Researcher: The target is a thioredoxin family protein from Bacillaceae.

Target sequence: MTLQEWELSEFQENVEGKKTFAYYLYTPMCGTCQVASKMLEVAKELTPDFIIGKSDLNFVPLLANRYEVESVPCLIIFEDGYPIDKIYAFRSVPDLLEKLNREKL

Starting binder: GKKEFLKMLLNALAAAFAVELAKKGIDLNEDELFDGFKDYVKDFFKENEDFGEEYFKEFDDDDFEEQIKIARKLMKYIKSR

This is the structural model for those sequences.
């Protein structure tokens, strides 16, 4: 299942709507980003109701500054429109599921 | 580092493999799961030119065994839902 690419406005709508979601930031030609994307696609398949969107950081540079994104791949977890976790280490799919569901497997 | 990248990649493949088996209702014993996963990984490298086949040779049996434990954990999770 492919993650939905978000425009900046779609991201802003989820924040302003006080949604709970995960936001994945990447760049093209990044090998670790390709693997992280596949890990998130598997995780999404196992938790299909959880909102996950993605953006190429080159098209949302203001967000890199706002959320202090230091490197890619980066996953930011939002709860009720507020960032509560920022993940750079994509260790395993079970680990990602625990972060998305906020519960242990 | 290269080691961390390869671990990350192998985990992604193990998770994808586990989901495919669960969706198809396929139940494998330990030897079948091990051999099946190695074949799954080998096929991935044959079909994905970006990663190159030489990366497959970087994995030893311990790497595969570690990821099989994770795959079984995911399969149990899927069954319990």
């Amino acid at each position: 299942m492919t993650l939905q690419e978000w425009e900046l406005s779609e991201f802003q709508e989820n924040v302003e709507g006080k949604k709970t979601f995960a936001y994945y930031l990447y760049t093209p030609m990044c090998g670790t980003c390709q693997v992280a994307s596949k890990m998130l696609e598997v995780a999404k398949e196992l938790t299909p109701d959880f909102i996950i969107g993605k953006s190429d950081l080159n098209f949302v540079p203001l967000l890199a500054n706002r959320y202090e994104v230091e490197s890619v791949p980066c996953l930011i977890i939002f709860e009720d429109g507020y960032p509560i976790d920022k993940i750079y280490a994509f260790r395993s799919v079970p680990d990602l599921l625990e972060k998305l569901n906020r519960e242990k497997l | 580092g290269k080691k961390e990248f390869l671990k990350m990649l192998l985990n992604a493949l193990a998770a994808a493999f586990a989901v495919e088996l669960a969706k198809k209702g396929i139940d494998l014993n330990e030897d079948e799961l091990f051999d099946g996963f190695k074949d799954y990984v080998k096929d991935f490298f044959k079909e994905n030119e970006d990663f190159g086949e030489e990366y497959f040779k970087e994995f030893d049996d311990d790497d595969f065994e570690e990821q099989i434990k994770i795959a079984r954990k995911l399969m149990k999770y899927i069954k319990s839902r």

Modeller: Every structure and outcome here is a computed prediction, and none has been measured.

Researcher: Would you expect tryptophan in place of Phe51, with phenylalanine in place of Leu74, to loosen the binder's hold?

Modeller: Yes, the predicted hold loosens greatly. Binder loop residue 51 goes from grazing the target's Gln34 to resting on Val35. Residue 74, in helix 4, keeps the target's Pro94 and adds Leu46, Val93 and Leu97, but the binder's Lys73 loses target Leu105. The larger rings may displace their neighbours, though neither can be blamed alone.

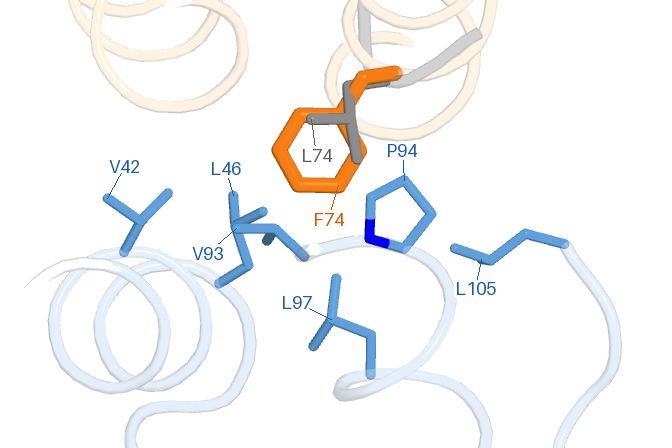
Phenylalanine (orange) in place of the binder's Leu74 (gray), with target residues in blue, including Leu46, Val93, Pro94 and Leu97. These views use one predicted model apiece and draw its polar contacts as dashes; only those that persist from model to model count as bonds in the text.

Researcher: What's the verdict on isoleucine in place of Tyr77?

Modeller: Unfavourable, with much weaker predicted binding. From helix 4, the tyrosine hydrogen-bonds to the target's Asn101 and lies against Leu105. Isoleucine keeps neither contact, presumably because it is shorter and has no hydroxyl.

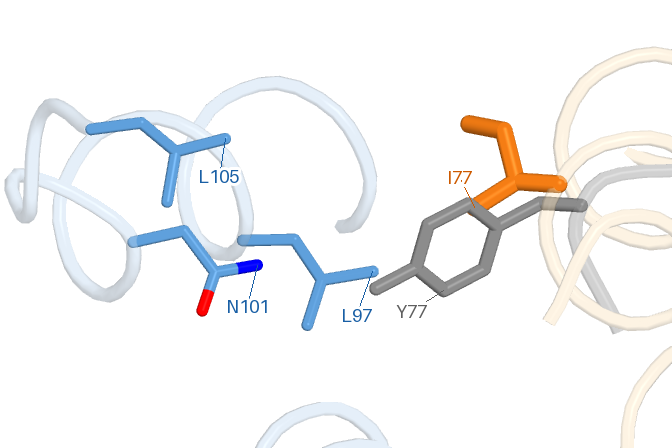
Isoleucine in place of Tyr77, with target Leu97, Asn101 and Leu105.

Researcher: If the binder acquires phenylalanine in place of Leu9 and isoleucine in place of Lys23, which way would binding move?

Modeller: Far downward, in the prediction. Both sit in helix 1, where Leu9 touches the target's Val35 and Lys23 forms a salt bridge with Glu45. Isoleucine cannot pair with that charge, but the variant has no reliable placement on the target, so the cause is uncertain.

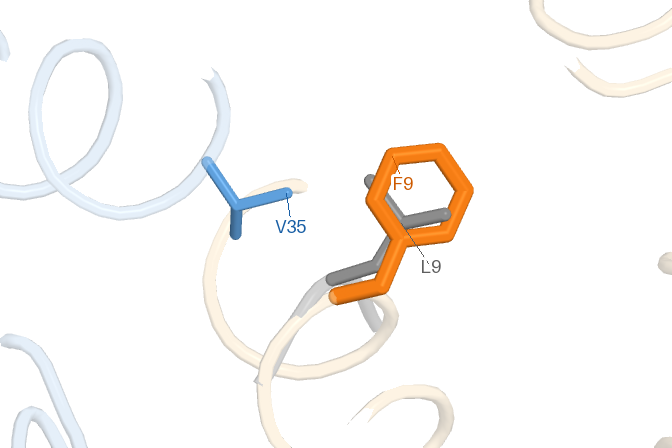
Phenylalanine in place of Leu9, with target Val35.

Researcher: Would valine in place of both Met8 and Ala16, plus tryptophan in place of Leu74, loosen the hold?

Modeller: Yes, it is predicted to loosen sharply. Met8 spans the target's Val35, Ala36, Met39 and Phe90, while Ala16 only brushes Val42 and Leu74 meets Pro94. The new arrangement is too uncertain to read. Valine has less reach than methionine and suits helices less than alanine, and tryptophan may crowd the interface.

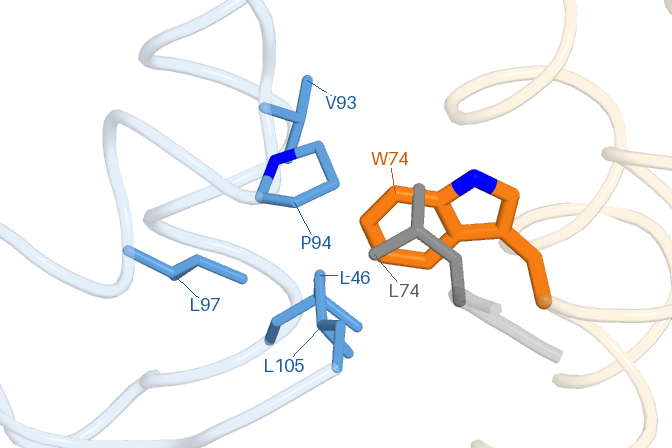
Tryptophan in place of Leu74, with target Leu46, Val93, Pro94 and Leu97.

Researcher: What's the verdict on methionine in place of Phe5?

Modeller: Favourable: predicted binding improves, and this becomes the best design so far. Near the start of helix 1, methionine covers the same target residues as the ring, Gly31, Thr32 and Val35, and the binder's Ala12 now meets target Met39. A flexible hydrophobic chain may let the helix settle more snugly.

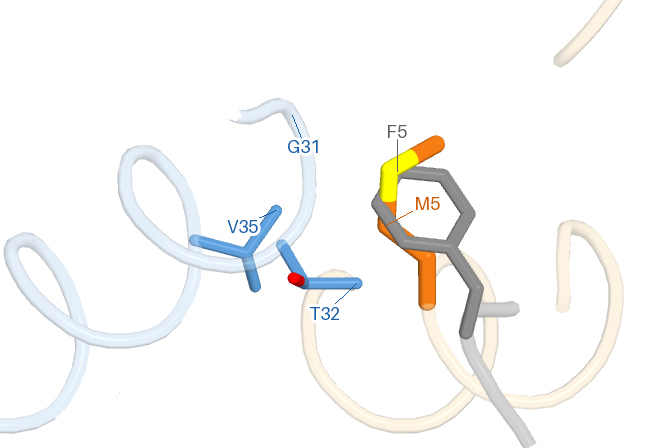
Methionine in place of Phe5, with target Gly31, Thr32 and Val35.

Researcher: Suppose that design acquires valine in place of Met8 and leucine in place of both Ala16 and Tyr77. Where does binding go?

Modeller: Steeply downward, the prediction says, with no trustworthy geometry. The variant shortens the side chain touching the target's Val35, Ala36 and Met39, adds bulk beside Val42, and removes the hydroxyl that can bond to Asn101. Losing Tyr77 is costly by itself with isoleucine, so the valine is not necessarily responsible.

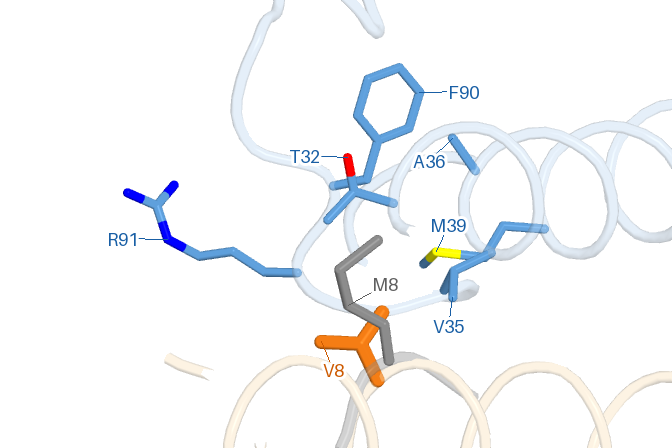
Valine in place of Met8, with target Val35, Ala36, Met39 and Phe90.

Researcher: Would you expect lysine in place of Glu49 to loosen the hold?

Modeller: No, the predicted hold is about the same, and Glu49 stays. Neither side chain at this loop position engages the target consistently, which probably explains why reversing the charge matters so little.

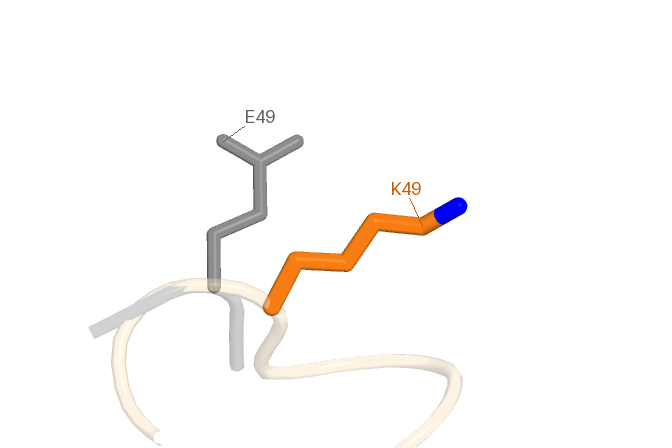
Lysine in place of Glu49, with no target residue near enough to draw.

Researcher: What's the verdict on proline in place of Met5 and glutamine in place of Arg81?

Modeller: Strongly unfavourable for predicted binding. Proline gives up the target's Gly31, Thr32 and Val35, and the binder's Met8 loses target Ala36. At the binder's far end, glutamine drops only faint contacts with target Leu46 and Asn101. I suspect the proline, which is short and lacks the backbone hydrogen used in helical bonding.

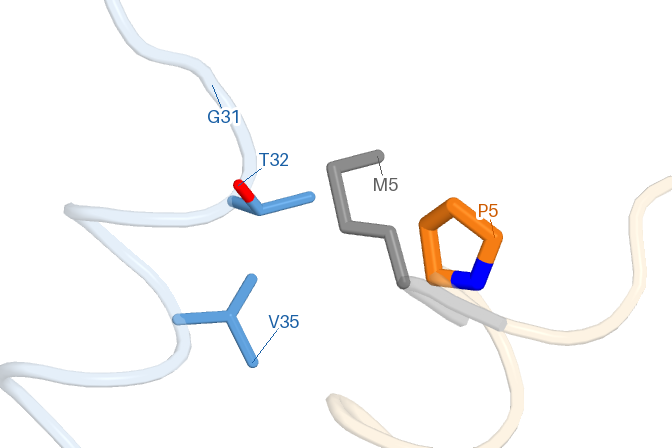
Proline in place of Met5, with target Gly31, Thr32 and Val35.

Researcher: With methionine in place of Asn11 and phenylalanine in place of Arg81, which direction would binding move?

Modeller: Downward by a large margin, most likely, and the model cannot place the binder with confidence. Asn11, in helix 1, sits against the target's Ser92 and hydrogen-bonds to the backbone of Val93. Methionine cannot replace that amide, a plausible cause since Arg81 hardly engages the target, but the two changes are not separated.

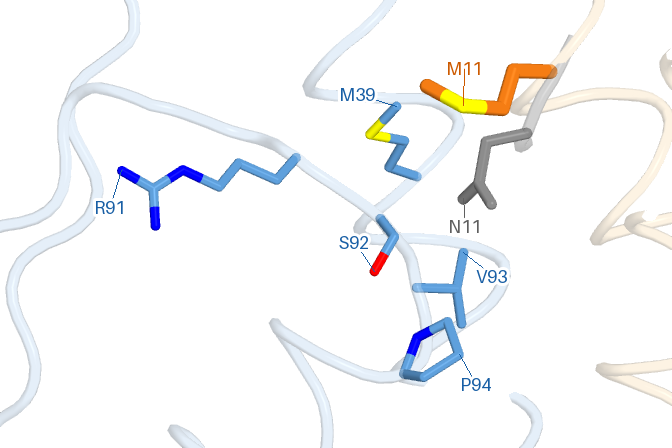
Methionine in place of Asn11, with target Ser92, Val93 and Pro94.

Researcher: Would serine in place of Met5, phenylalanine in place of Asn11 and tryptophan in place of Leu74 loosen the hold?

Modeller: Yes, it is expected to loosen greatly, and the new contacts cannot be resolved. Serine offers little hydrophobic surface for the target's Val35, phenylalanine cannot hydrogen-bond to the Val93 backbone, and tryptophan adds bulk by Pro94. Any of these could contribute.

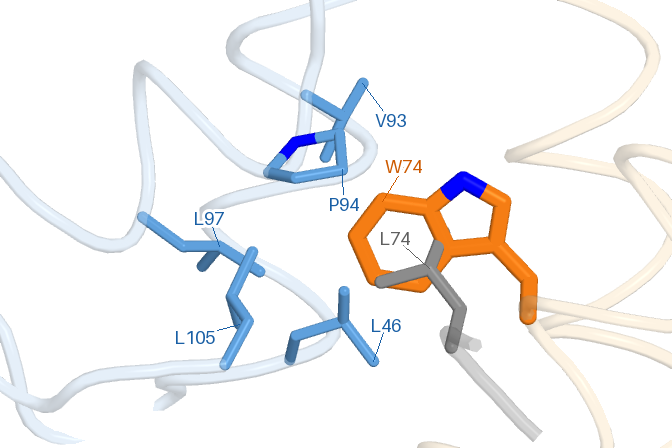
Tryptophan in place of Leu74, with target Val93, Pro94, Leu97 and Leu105.

Researcher: What's the verdict on leucine in place of Asp50, isoleucine in place of Ala71 and glutamine in place of Arg81?

Modeller: Favourable: computed binding improves, and all three carry forward. Unlike the aspartate, Leu50 reaches from its loop to the target's Gln34, perhaps covering that side chain's nonpolar stem. Residue 71 stays off the target, and Gln81 sheds arginine's marginal contacts. No substitution earns sole credit, but glutamine is tolerated here, which strengthens the case against the earlier proline.

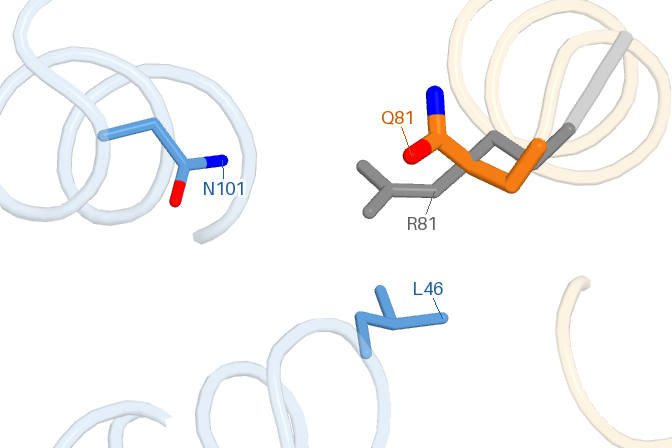
Glutamine in place of Arg81, with target Leu46 and Asn101.

Researcher: If the best design so far acquires aspartate in place of Asn48 and threonine in place of Ile70, where does binding go?

Modeller: Upward, by prediction, so both are kept. Loop residue 48 has no lasting contact with the target either way, and Thr70, in helix 4, rests on the target's Pro94 as isoleucine does. The contacts don't explain the gain.

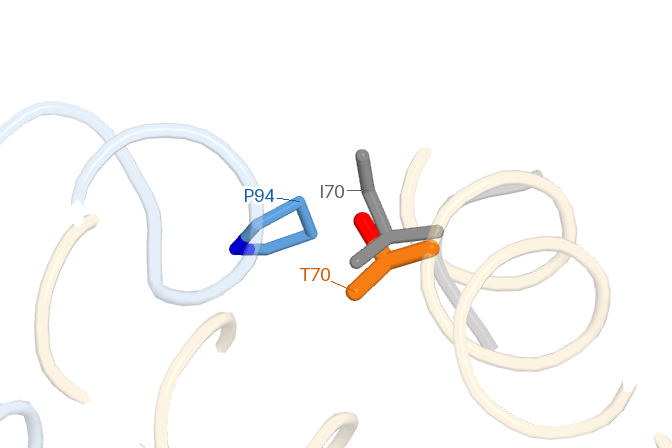
Threonine in place of Ile70, with target Pro94.

Researcher: Would you expect phenylalanine in place of Leu9, on its own, to loosen the hold?

Modeller: Yes, the modelled hold loosens. The ring still touches the target's Val35, but the neighbouring binder residue Met8 loses target Ala36. The extra bulk seems to disturb the seating of helix 1 without finding a new partner.

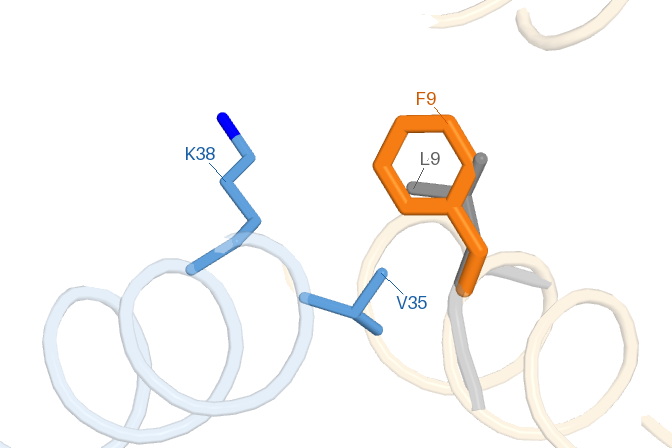
Phenylalanine in place of Leu9, with target Val35 and Lys38.

Researcher: What's the verdict on isoleucine in place of Val19?

Modeller: Neutral. Predicted binding is essentially unchanged, and valine stays. From helix 1, valine touches the target's Glu45 and Leu46. Isoleucine keeps only Leu46, and the binder's Ala15 loses target Val42. The site appears to tolerate an extra carbon without rewarding it.

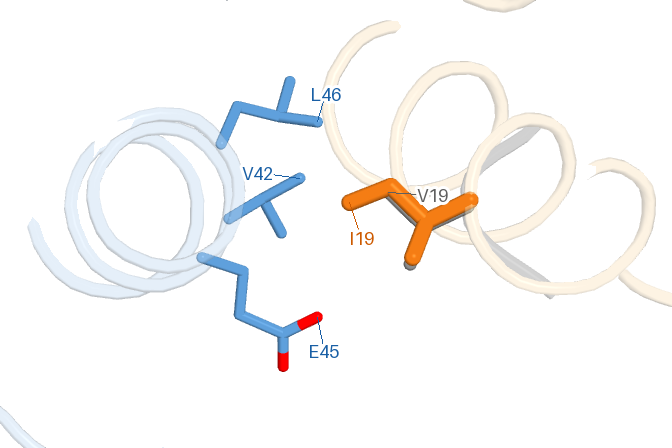
Isoleucine in place of Val19, with target Val42, Glu45 and Leu46.

Researcher: With tyrosine in place of Ala15, which direction would binding move?

Modeller: Far downward, according to the model. Alanine fits against the target's Val42 and Val93, and tyrosine adds Pro94 and Leu105. The binder's Leu13 and Leu50 also reach target Lys38 and Met29 respectively, and its Asp48 hydrogen-bonds to Gln34. Yet the binder's Met8 loses target Val35, Ala36 and Met39. The ring probably levers helix 1 out of position, costing more than the new contacts repay.

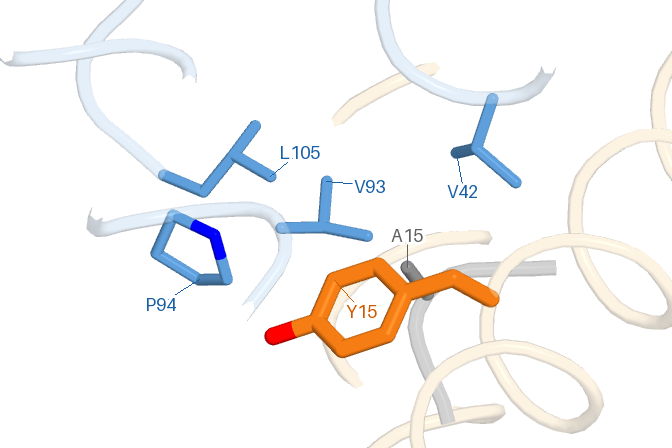
Tyrosine in place of Ala15, with target Val42, Val93, Pro94 and Leu105.

Researcher: Would phenylalanine in place of Leu9, with glycine in place of Lys23, loosen the hold?

Modeller: Yes, it is predicted to loosen. Phenylalanine retains the target's Val35, while glycine forfeits the salt bridge to Glu45. Since this phenylalanine is unfavourable alone, the value of the salt bridge remains unclear.

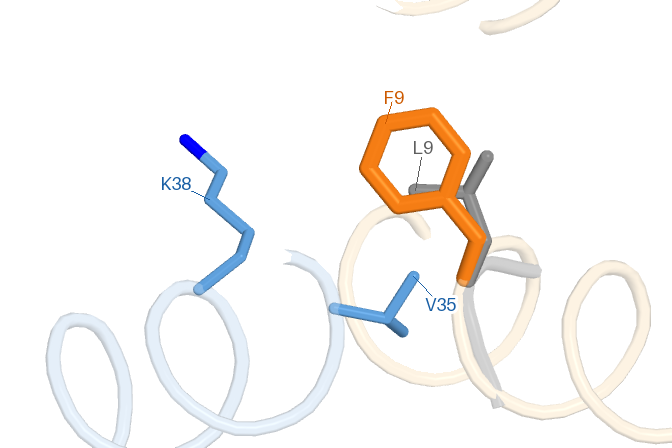
Phenylalanine in place of Leu9, with target Val35 and Lys38.

Researcher: Which design is best overall?

Modeller: The one carrying Met5, Asp48, Leu50, Thr70, Ile71 and Gln81. It is predicted to bind far better than the starting binder, with a confidently modelled interface.

Final binder: GKKEMLKMLLNALAAAFAVELAKKGIDLNEDELFDGFKDYVKDFFKEDELFGEEYFKEFDDDDFEEQIKTIRKLMKYIKSQ

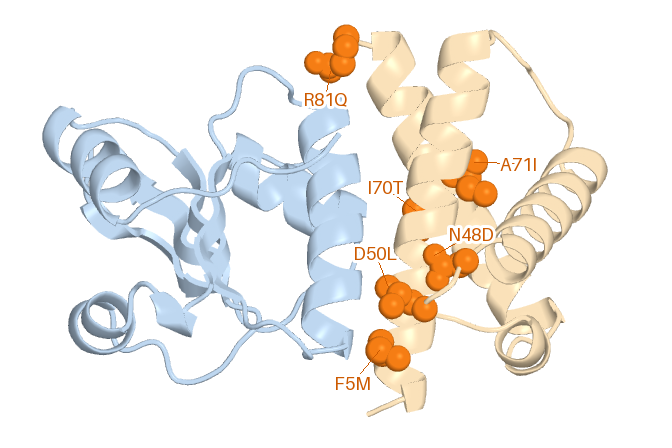
The final complex, with the target pale blue, the binder pale orange and side chains that differ from the start as orange spheres.

Researcher: What does this target want from a binder?

Modeller: The predictions favour a close, largely hydrophobic fit from helices 1 and 4. In helix 1, that means flexible methionines at binder positions 5 and 8 and leucine at 9, around the target's Val35. Position 15 suits a small alanine against target Val42 and Val93, and 19 accepts valine or isoleucine by Leu46. Asn11 bonds to the target's Val93 backbone and Lys23 pairs with Glu45, though neither is changed in isolation.

In helix 4, the clearest preference is for Tyr77, bonding to the target's Asn101 and touching Leu97 and Leu105. Binder residues Thr70, Lys73 and Leu74 gather around target Pro94, with Lys73 also pairing with Glu98. From the loop, Leu50 adds contact with target Gln34.

The predictions argue against aromatic bulk at binder positions 9 and 15 and against losing Tyr77. Less certainly, they disfavour large rings at 74, proline or serine at 5, valine at 8 and nonpolar residues at 11. New contacts appear to be a poor trade when they unseat Met8.